Nanobody variants against the HTH-type transcriptional activator AllS from Halomonadaceae

Target sequence: MFMIQPQWLRTFETLVESGSFTRAAERLDLTQAAVSQHIKHLETRLGQLLLRQSRSLELTRLAMLCLTINRSCGSPISVYSSA

Starting nanobody sequence, numbered consecutively along the chain: QVQLVESGGGLVQPGGSLRLSCAASGSDFSVYRRGWYRQAPGKQRELVAHIALRGTTNYADSVKGRFTISRDNAKNTVYLQMNSLKPEDTAVYYCNEARVRITDDGWPTESDVDSWGQGTQVTVSS

Here is the predicted structure of the unmutated complex.
Amino acid sequence: MFMIQPQWLRTFETLVESGSFTRAAERLDLTQAAVSQHIKHLETRLGQLLLRQSRSLELTRLAMLCLTINRSCGSPISVYSSA
Amino acid sequence: QVQLVESGGGLVQPGGSLRLSCAASGSDFSVYRRGWYRQAPGKQRELVAHIALRGTTNYADSVKGRFTISRDNAKNTVYLQMNSLKPEDTAVYYCNEARVRITDDGWPTESDVDSWGQGTQVTVSS
């Protein structure tokens, strides 16, 4: 079982804070495709974090718990950070 | 049940300052966005400012550089510091709490608001 990369969590937190893929990508110096892939990697490990609504995406209850509790939604981030 | 209580409104001369406060009770606030809207007589309610979980802010163009939104998560309170007030800032100011939604431009709309305060009057007049 692969562990969660800290950059994926950082990307998700930045997406939530900025409210758009465009703003998150700019802030992280990534492409929007890279931001989307980081979210996909998280969801593969944790379960669904974003729900499609008519013109927006909403946070799932899982996503809200991860952000408010600030417990590791998976494995400790610092263990896997090399960059 | 989230309840929002605004305070700090009043009458002030042009060029003056006011600080609005919005205390919240009854829920977990760390995820939700907080903001201020205002409604002048005969006009639609408009966004003034909002602030996200970790302090990222957005302002309406008409208040940029004059107003500052901030939050104190330990007190569940949001502030709006209003400087260099003008007569056109006269309005009822409403604080709110809104769901996080991921959109094309990152700005919440009025439909994202889950809770509103009762409002506080700000009047700027010589």

All structures and effects described here were computed, not measured, and real binding may differ.

Variant 1 put tyrosine in place of Arg54 in the nanobody's CDR2 and lysine in place of Arg101 in CDR3. Predicted affinity rose. Position 54 gave up a salt bridge to target Glu13 but kept its backbone hydrogen bond to Glu17, and the ring packed against both glutamates and target Arg71. Lys101 still lay against target Glu58, although the arginine's salt bridge there and its contacts with Ser56 were gone, as was the salt bridge from binder Arg99. Broader packing by the ring may have outweighed these losses, but the mutations were not separated. This variant became the reference.

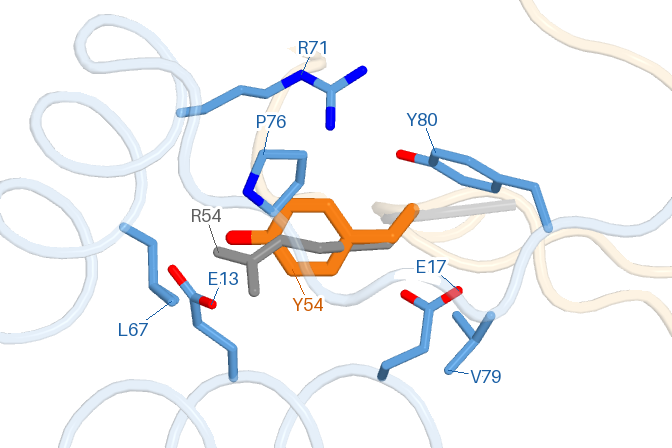
Tyrosine (orange) in place of Arg54 (gray), with the old binder overlaid on the new pose and target residues, including Glu13, Glu17 and Arg71, in blue. Only one of the repeated predictions is pictured each time, with dashes for its possible hydrogen bonds; the discussion ignores those that don't recur across predictions.

Variant 2, with leucine in place of Ile102 in CDR3, was a poorer predicted binder. Leucine kept the packing on target Leu15, Gly19, Phe21 and Leu57 and the backbone pairing with Leu57, and also reached Leu50. However, binder Val100 lost contact with target Val16. Isoleucine's branching near the backbone may seat this loop better, although contacts gained elsewhere left the explanation uncertain.

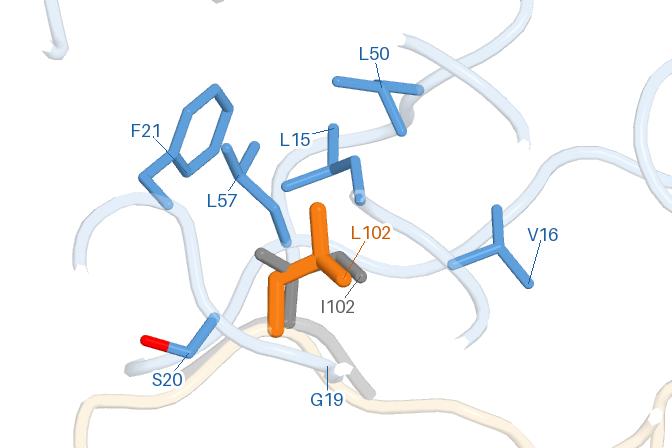
Leucine in place of Ile102, with target Leu15, Phe21, Leu50 and Leu57.

Variant 3 carried phenylalanine in place of Val31 in CDR1 and alanine in place of Gly55 in CDR2. Predicted affinity was essentially unchanged, and the reference was kept. The ring stayed on target Met64 and exchanged Leu59 for Leu67, trading one hydrophobic contact for another. Ala55 preserved the backbone hydrogen bond to target Glu17.

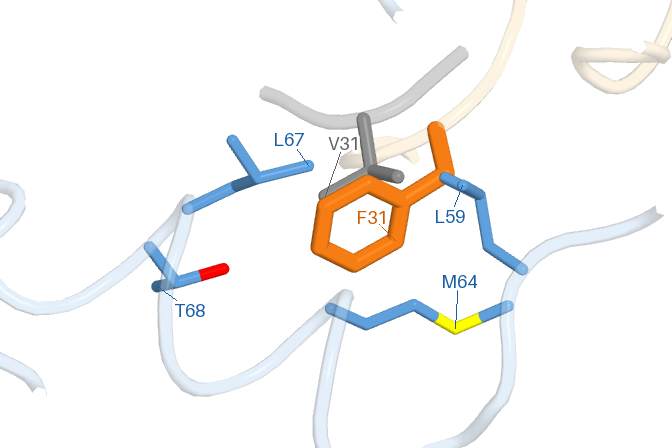
Phenylalanine in place of Val31, with target Leu59, Met64 and Leu67.

In variant 4, methionine in place of Tyr54 and asparagine in place of Gly106 in CDR3 gave a large predicted loss. Methionine held on to target Glu13 and Glu17 but no longer packed on Arg71. Gly106 had grazed target Ser18, Gly19, Ser20 and Arg23, whereas asparagine grazed only Arg23. Losing the flat ring and losing glycine's flexibility could both have contributed.

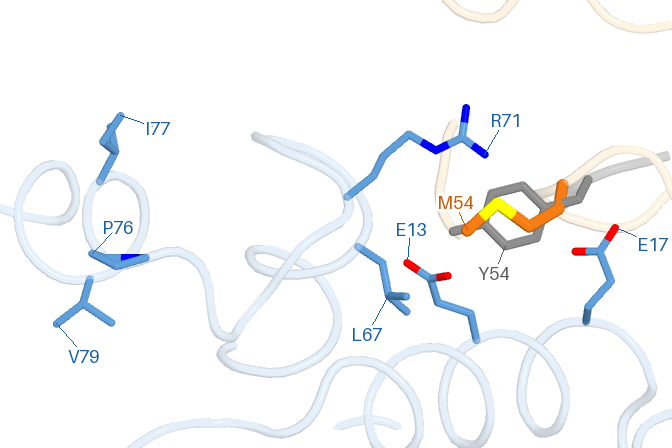
Methionine in place of Tyr54, with target Glu13, Glu17 and Arg71.

Variant 5 combined lysine in place of Arg33 in CDR1 with methionine in place of Leu53 in CDR2. Predicted affinity stayed about level, so neither mutation was adopted. Lysine lost the arginine's hydrogen bond to the backbone of target Val16, while Met53 kept its backbone bond to Glu17 and added packing on Leu67. The two effects may have offset each other.

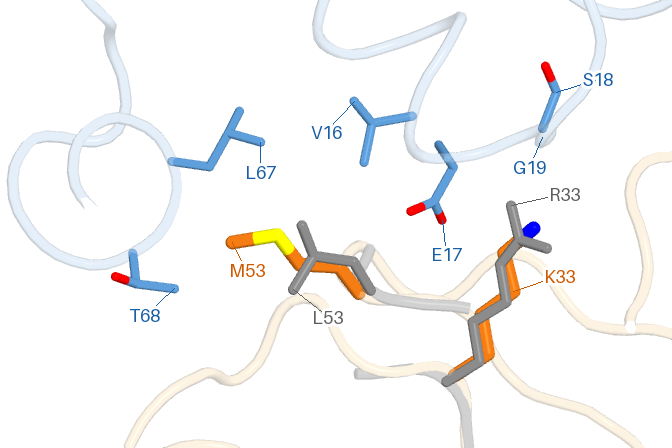
Lysine in place of Arg33 and methionine in place of Leu53, with target Val16, Glu17 and Leu67.

Variant 6 had aspartate in place of Ser30 in CDR1 and histidine in place of Tyr54. Predicted affinity fell sharply. Aspartate, like serine, only brushed target Thr68. The smaller histidine ring packed on target Glu17 and Arg71 but not Glu13, and binder Gly55 lost its backbone bond to Glu17. The visible damage thus lay in CDR2, though a cost from the aspartate could not be excluded.

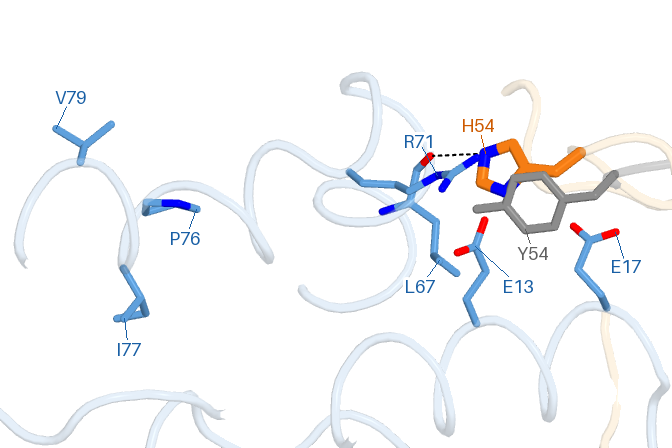
Histidine in place of Tyr54, with target Glu13, Glu17 and Arg71.

Variant 7, with arginine in place of Gly55 and leucine in place of Ile102, was computed to be strongly unfavorable. Arg55 made only the backbone bond to target Glu17 that glycine had made. Leu102 gained target Leu50 but lost Phe21, and binder Tyr54 came away from Glu13. Since the leucine alone had cost less, the bulky arginine probably added to the loss, perhaps by disturbing CDR2.

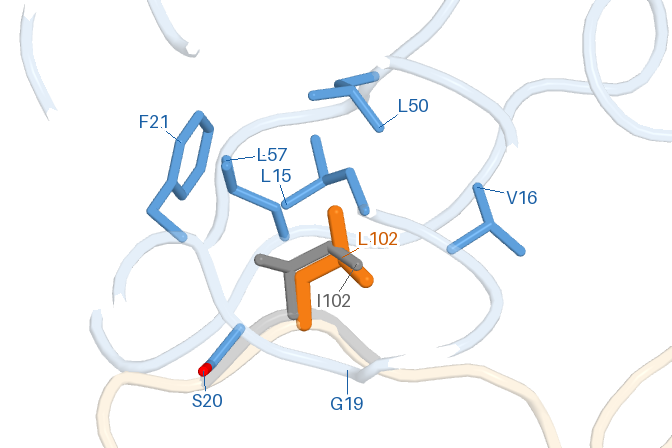
Leucine in place of Ile102, with target Leu15, Phe21, Leu50 and Leu57.

In variant 8, lysine in place of Tyr54 was expected to reduce affinity. Lysine retained the backbone bond and packing with target Glu17 but lost Glu13 and Arg71. It formed no salt bridge despite the neighboring glutamates, suggesting that covering this helical surface mattered more than offering it a positive charge.

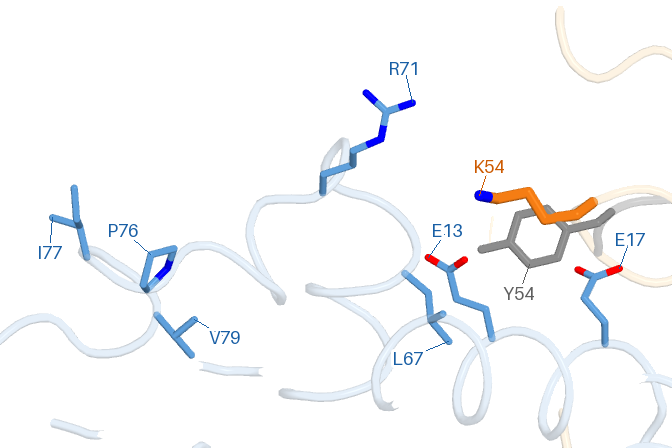
Lysine in place of Tyr54, with target Glu13, Glu17 and Arg71.

Variant 9 introduced arginine in place of both Ala52 and Tyr54 in CDR2. The predicted loss was large, and the complex could not be modelled reliably, so the new contacts were unknown. Ala52 had sat against target Glu17, where a long side chain might not fit. Arg54 had been accommodated in the starting design, which pointed to position 52 without isolating it.

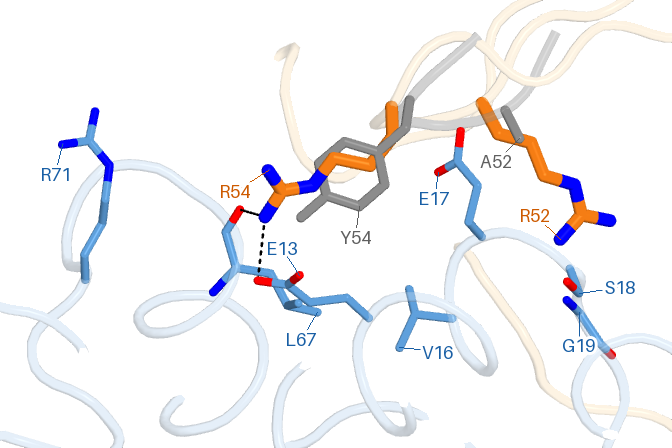
Arginines in place of Ala52 and Tyr54, with target Glu13, Val16, Glu17 and Arg71.

Variant 10, with glutamate in place of Arg33, was a poorer predicted binder. The hydrogen bond to the backbone of target Val16 disappeared, leaving only a glancing contact. A carboxylate cannot donate a hydrogen bond to a backbone carbonyl as arginine can, which plausibly accounted for the loss.

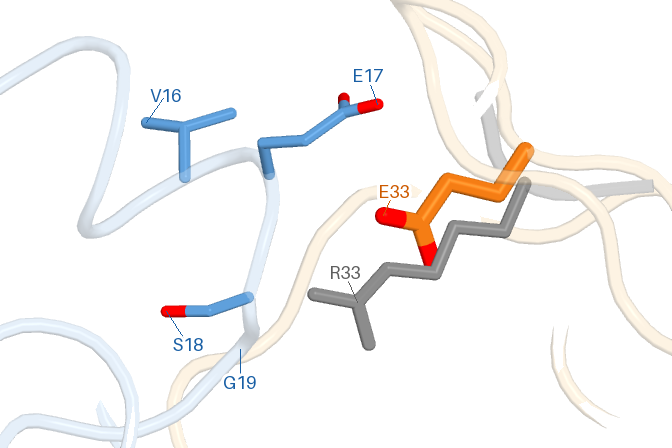
Glutamate in place of Arg33, with target Val16, Glu17, Ser18 and Gly19.

Variant 11 carried threonine in place of Ile102 and tyrosine in place of Gly106. Predicted affinity dropped steeply, and no dependable binding pose emerged. A smaller, polar threonine would be expected to fill the hydrophobic site at target Leu15, Phe21 and Leu57 poorly, and tyrosine might crowd the loop near Gly19 and Ser20. Either could have been responsible.

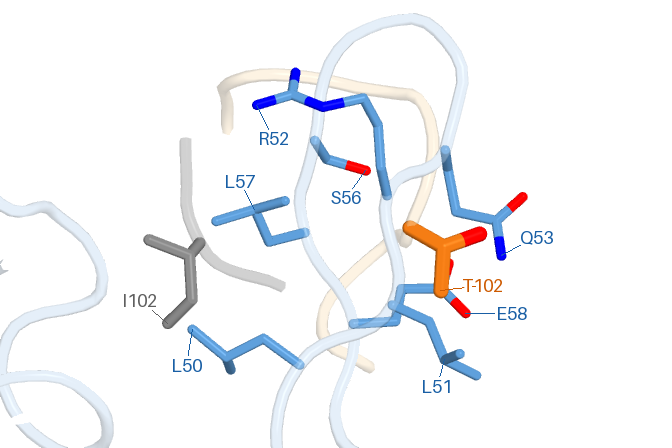
Threonine in place of Ile102, with the variant overlaid on the earlier design's pose and target residues including Leu50, Leu57 and Glu58.

In variant 12, asparagine in place of Gly106 was on its own computed to be unfavorable. Glycine's light contacts with target Ser18, Gly19, Ser20 and Arg23 gave way to no consistent contact at all. CDR3 may need glycine's small size or backbone freedom here. The predicted loss was smaller than in variant 4, implying that Met54 had also been costly.

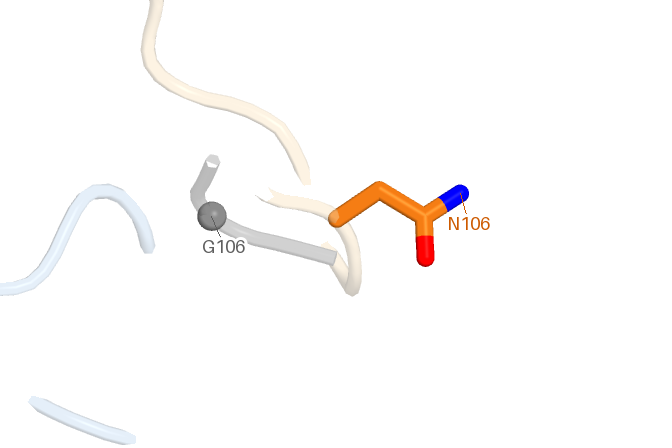
Asparagine in place of Gly106, with the old binder overlaid on the new pose and no target residue near enough to show.

Variant 13 placed glutamate in place of Tyr54, and predicted affinity fell. Glutamate found a salt bridge with target Arg27 and still packed on Glu17, but left Glu13 and Arg71. Target Glu17 also lost its backbone bonds from binder residues 53 to 55 and its packing with binder Ala52. An acid beside the target's glutamates seemed to displace CDR2, at a cost the new salt bridge did not repay.

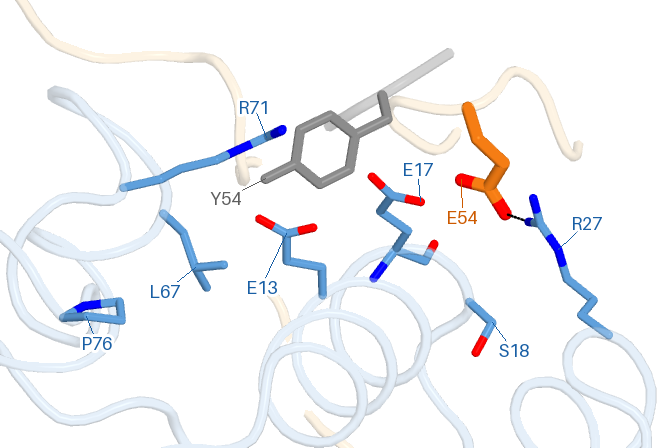
Glutamate in place of Tyr54, with target Glu13, Glu17, Arg27 and Arg71.

Variant 14, with tyrosine in place of both Ser30 in CDR1 and Arg99 in CDR3, gave a predicted loss. Tyr30 packed on target Thr68. Tyr99, where arginine had made no stable contact, hydrogen-bonded to the backbone of target Leu59 and packed on Met64. Binder Lys101 lost its packing on target Glu58, but otherwise the contacts offered little explanation.

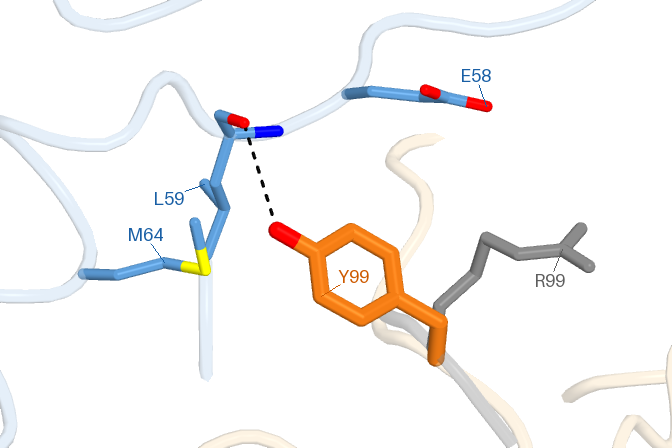
Tyrosine in place of Arg99, with target Glu58, Leu59 and Met64.

In variant 15, tyrosine in place of Arg34 in CDR1 was expected to enhance affinity. Neither side chain made lasting contact with the target. Elsewhere, binder Leu53 gained packing on target Val16, and binder Arg99 recovered its salt bridge with Glu58. The effect was therefore probably indirect, perhaps through better support of the binding loops. This variant became the reference.

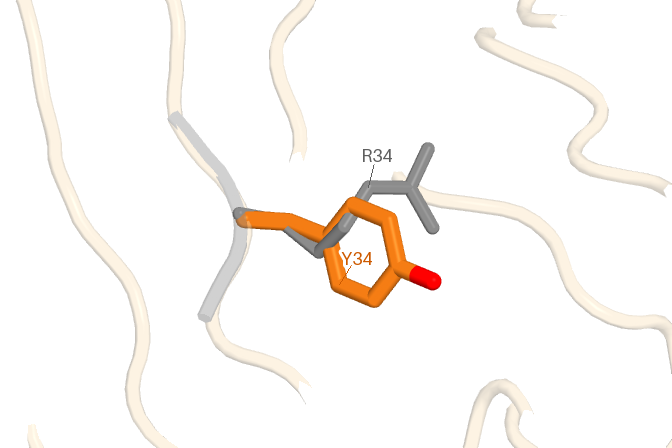
Tyrosine in place of Arg34, with no target residue near enough to show.

Variant 16, with arginine in place of Val100 in CDR3, was a much poorer predicted binder and could not be placed on the target with confidence. Valine had packed between target Val16 and Leu59. A long, charged side chain was presumably ill suited to that hydrophobic spot.

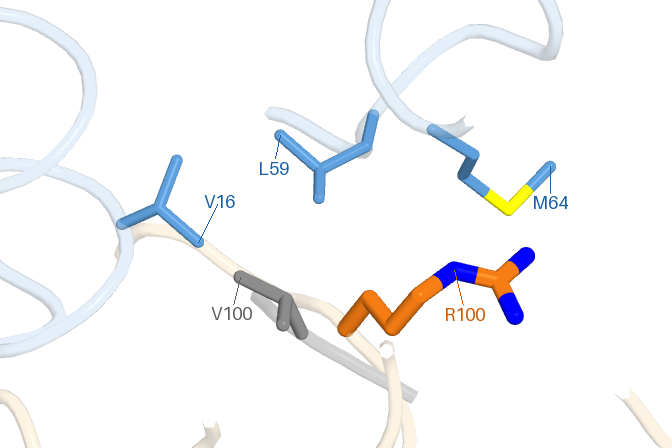
Arginine in place of Val100, with target Val16, Leu59 and Met64.

In variant 17, glutamate in place of Ser30 left predicted affinity much the same and was not retained. Serine had skimmed target Thr68, and glutamate skimmed Thr68 and Ile69. It formed no salt bridge with nearby target Arg71, consistent with a peripheral side chain contributing little.

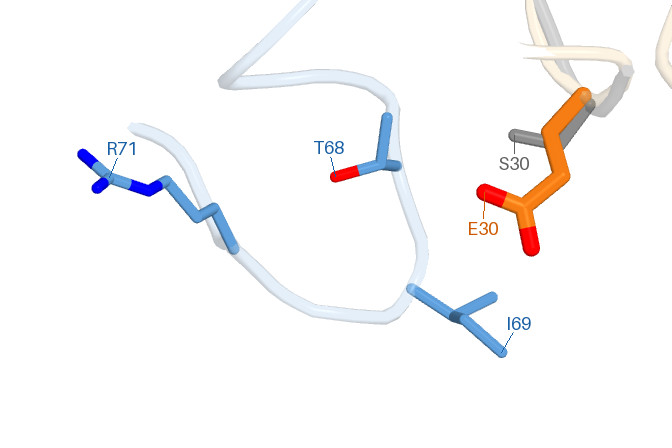
Glutamate in place of Ser30, with target Thr68, Ile69 and Arg71.

Variant 18 had histidine in place of Tyr54 as its only mutation, and predicted affinity fell. Histidine kept the contacts with target Glu17 but again failed to pack on Glu13, and binder Leu53 lost its packing on Val16. Aromatic character alone was apparently insufficient without tyrosine's longer reach.

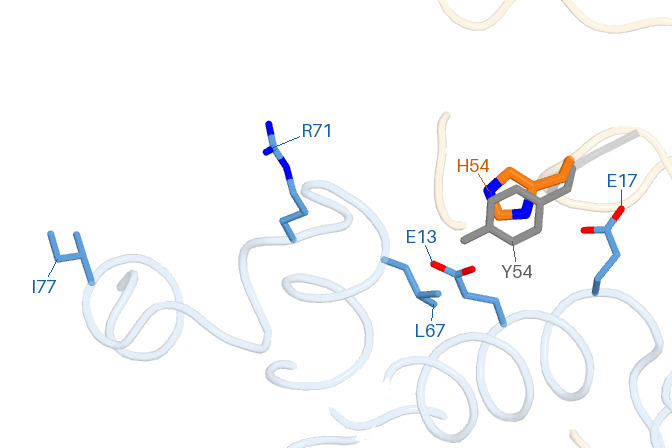
Histidine in place of Tyr54, with target Glu13, Glu17 and Arg71.

Variant 19 combined leucine in place of Ser30 with glutamate in place of Trp107 in CDR3, and gave a predicted gain. Leu30 packed on target Arg71 and hydrogen-bonded to it through the backbone, where serine had only brushed Thr68. Glu107 formed a salt bridge with target Arg23, which tryptophan had scarcely reached. Binder Gly106 added a backbone bond to Arg23, and Tyr54 a hydrogen bond to Glu13. Engaging both target arginines probably helped, though neither mutation was tested alone. Both were carried forward.

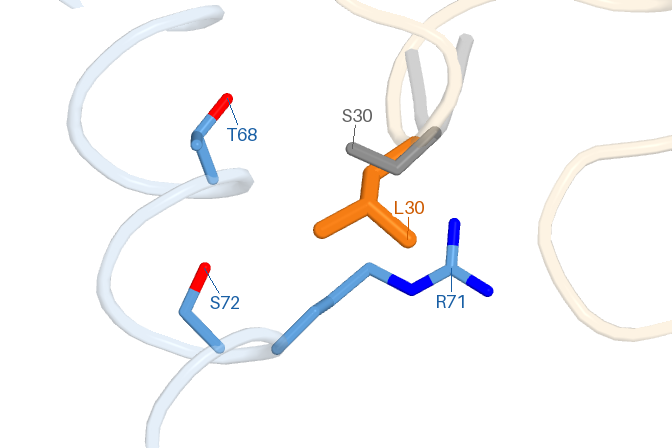
Leucine in place of Ser30, with target Thr68, Arg71 and Ser72.

Variant 19 was the best design overall, with Leu30, Tyr34, Tyr54, Lys101 and Glu107 distinguishing it from the start. It was a far better predicted binder than the starting nanobody, and its interface was modelled with confidence.

Final sequence: QVQLVESGGGLVQPGGSLRLSCAASGSDFLVYRYGWYRQAPGKQRELVAHIALYGTTNYADSVKGRFTISRDNAKNTVYLQMNSLKPEDTAVYYCNEARVKITDDGEPTESDVDSWGQGTQVTVSS

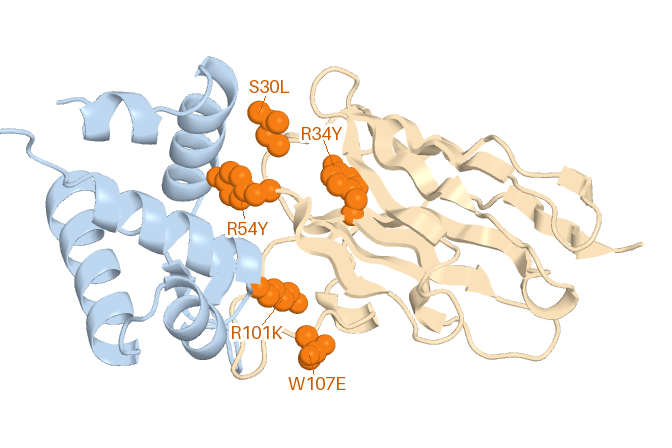
The final complex, with the target in pale blue, the binder in pale orange and side chains that differ from the start as orange spheres.

Taken together, the predictions favored a CDR2 that cradled target Glu17 through the backbone of binder residues 53 to 56 and the Thr56 side chain, with small residues at 52 and 55. Tyrosine, spanning target Glu13, Glu17 and Arg71, was preferred at 54. In CDR3 they favored compact hydrophobic side chains: Val100 against target Val16 and Leu59, and Ile102 against Leu15, Phe21 and Leu57, anchored by backbone bonds from residue 102 to target Leu57 and from Thr103 to Gly19. Around this core, the best design had Arg33 donating a hydrogen bond to the target Val16 backbone, Val31 on target Met64 and Leu67, Leu30 on target Arg71, basic residues at 99 and 101 by target Glu58, and Gly106 and Glu107 at target Arg23. Tyr34 appeared to help without touching the target. The predictions argued against a charged or shorter side chain at 54, an acid at 33, arginine at 100, and replacing Ile102 or Gly106. Less directly, they also disfavored arginine at 52 or 55.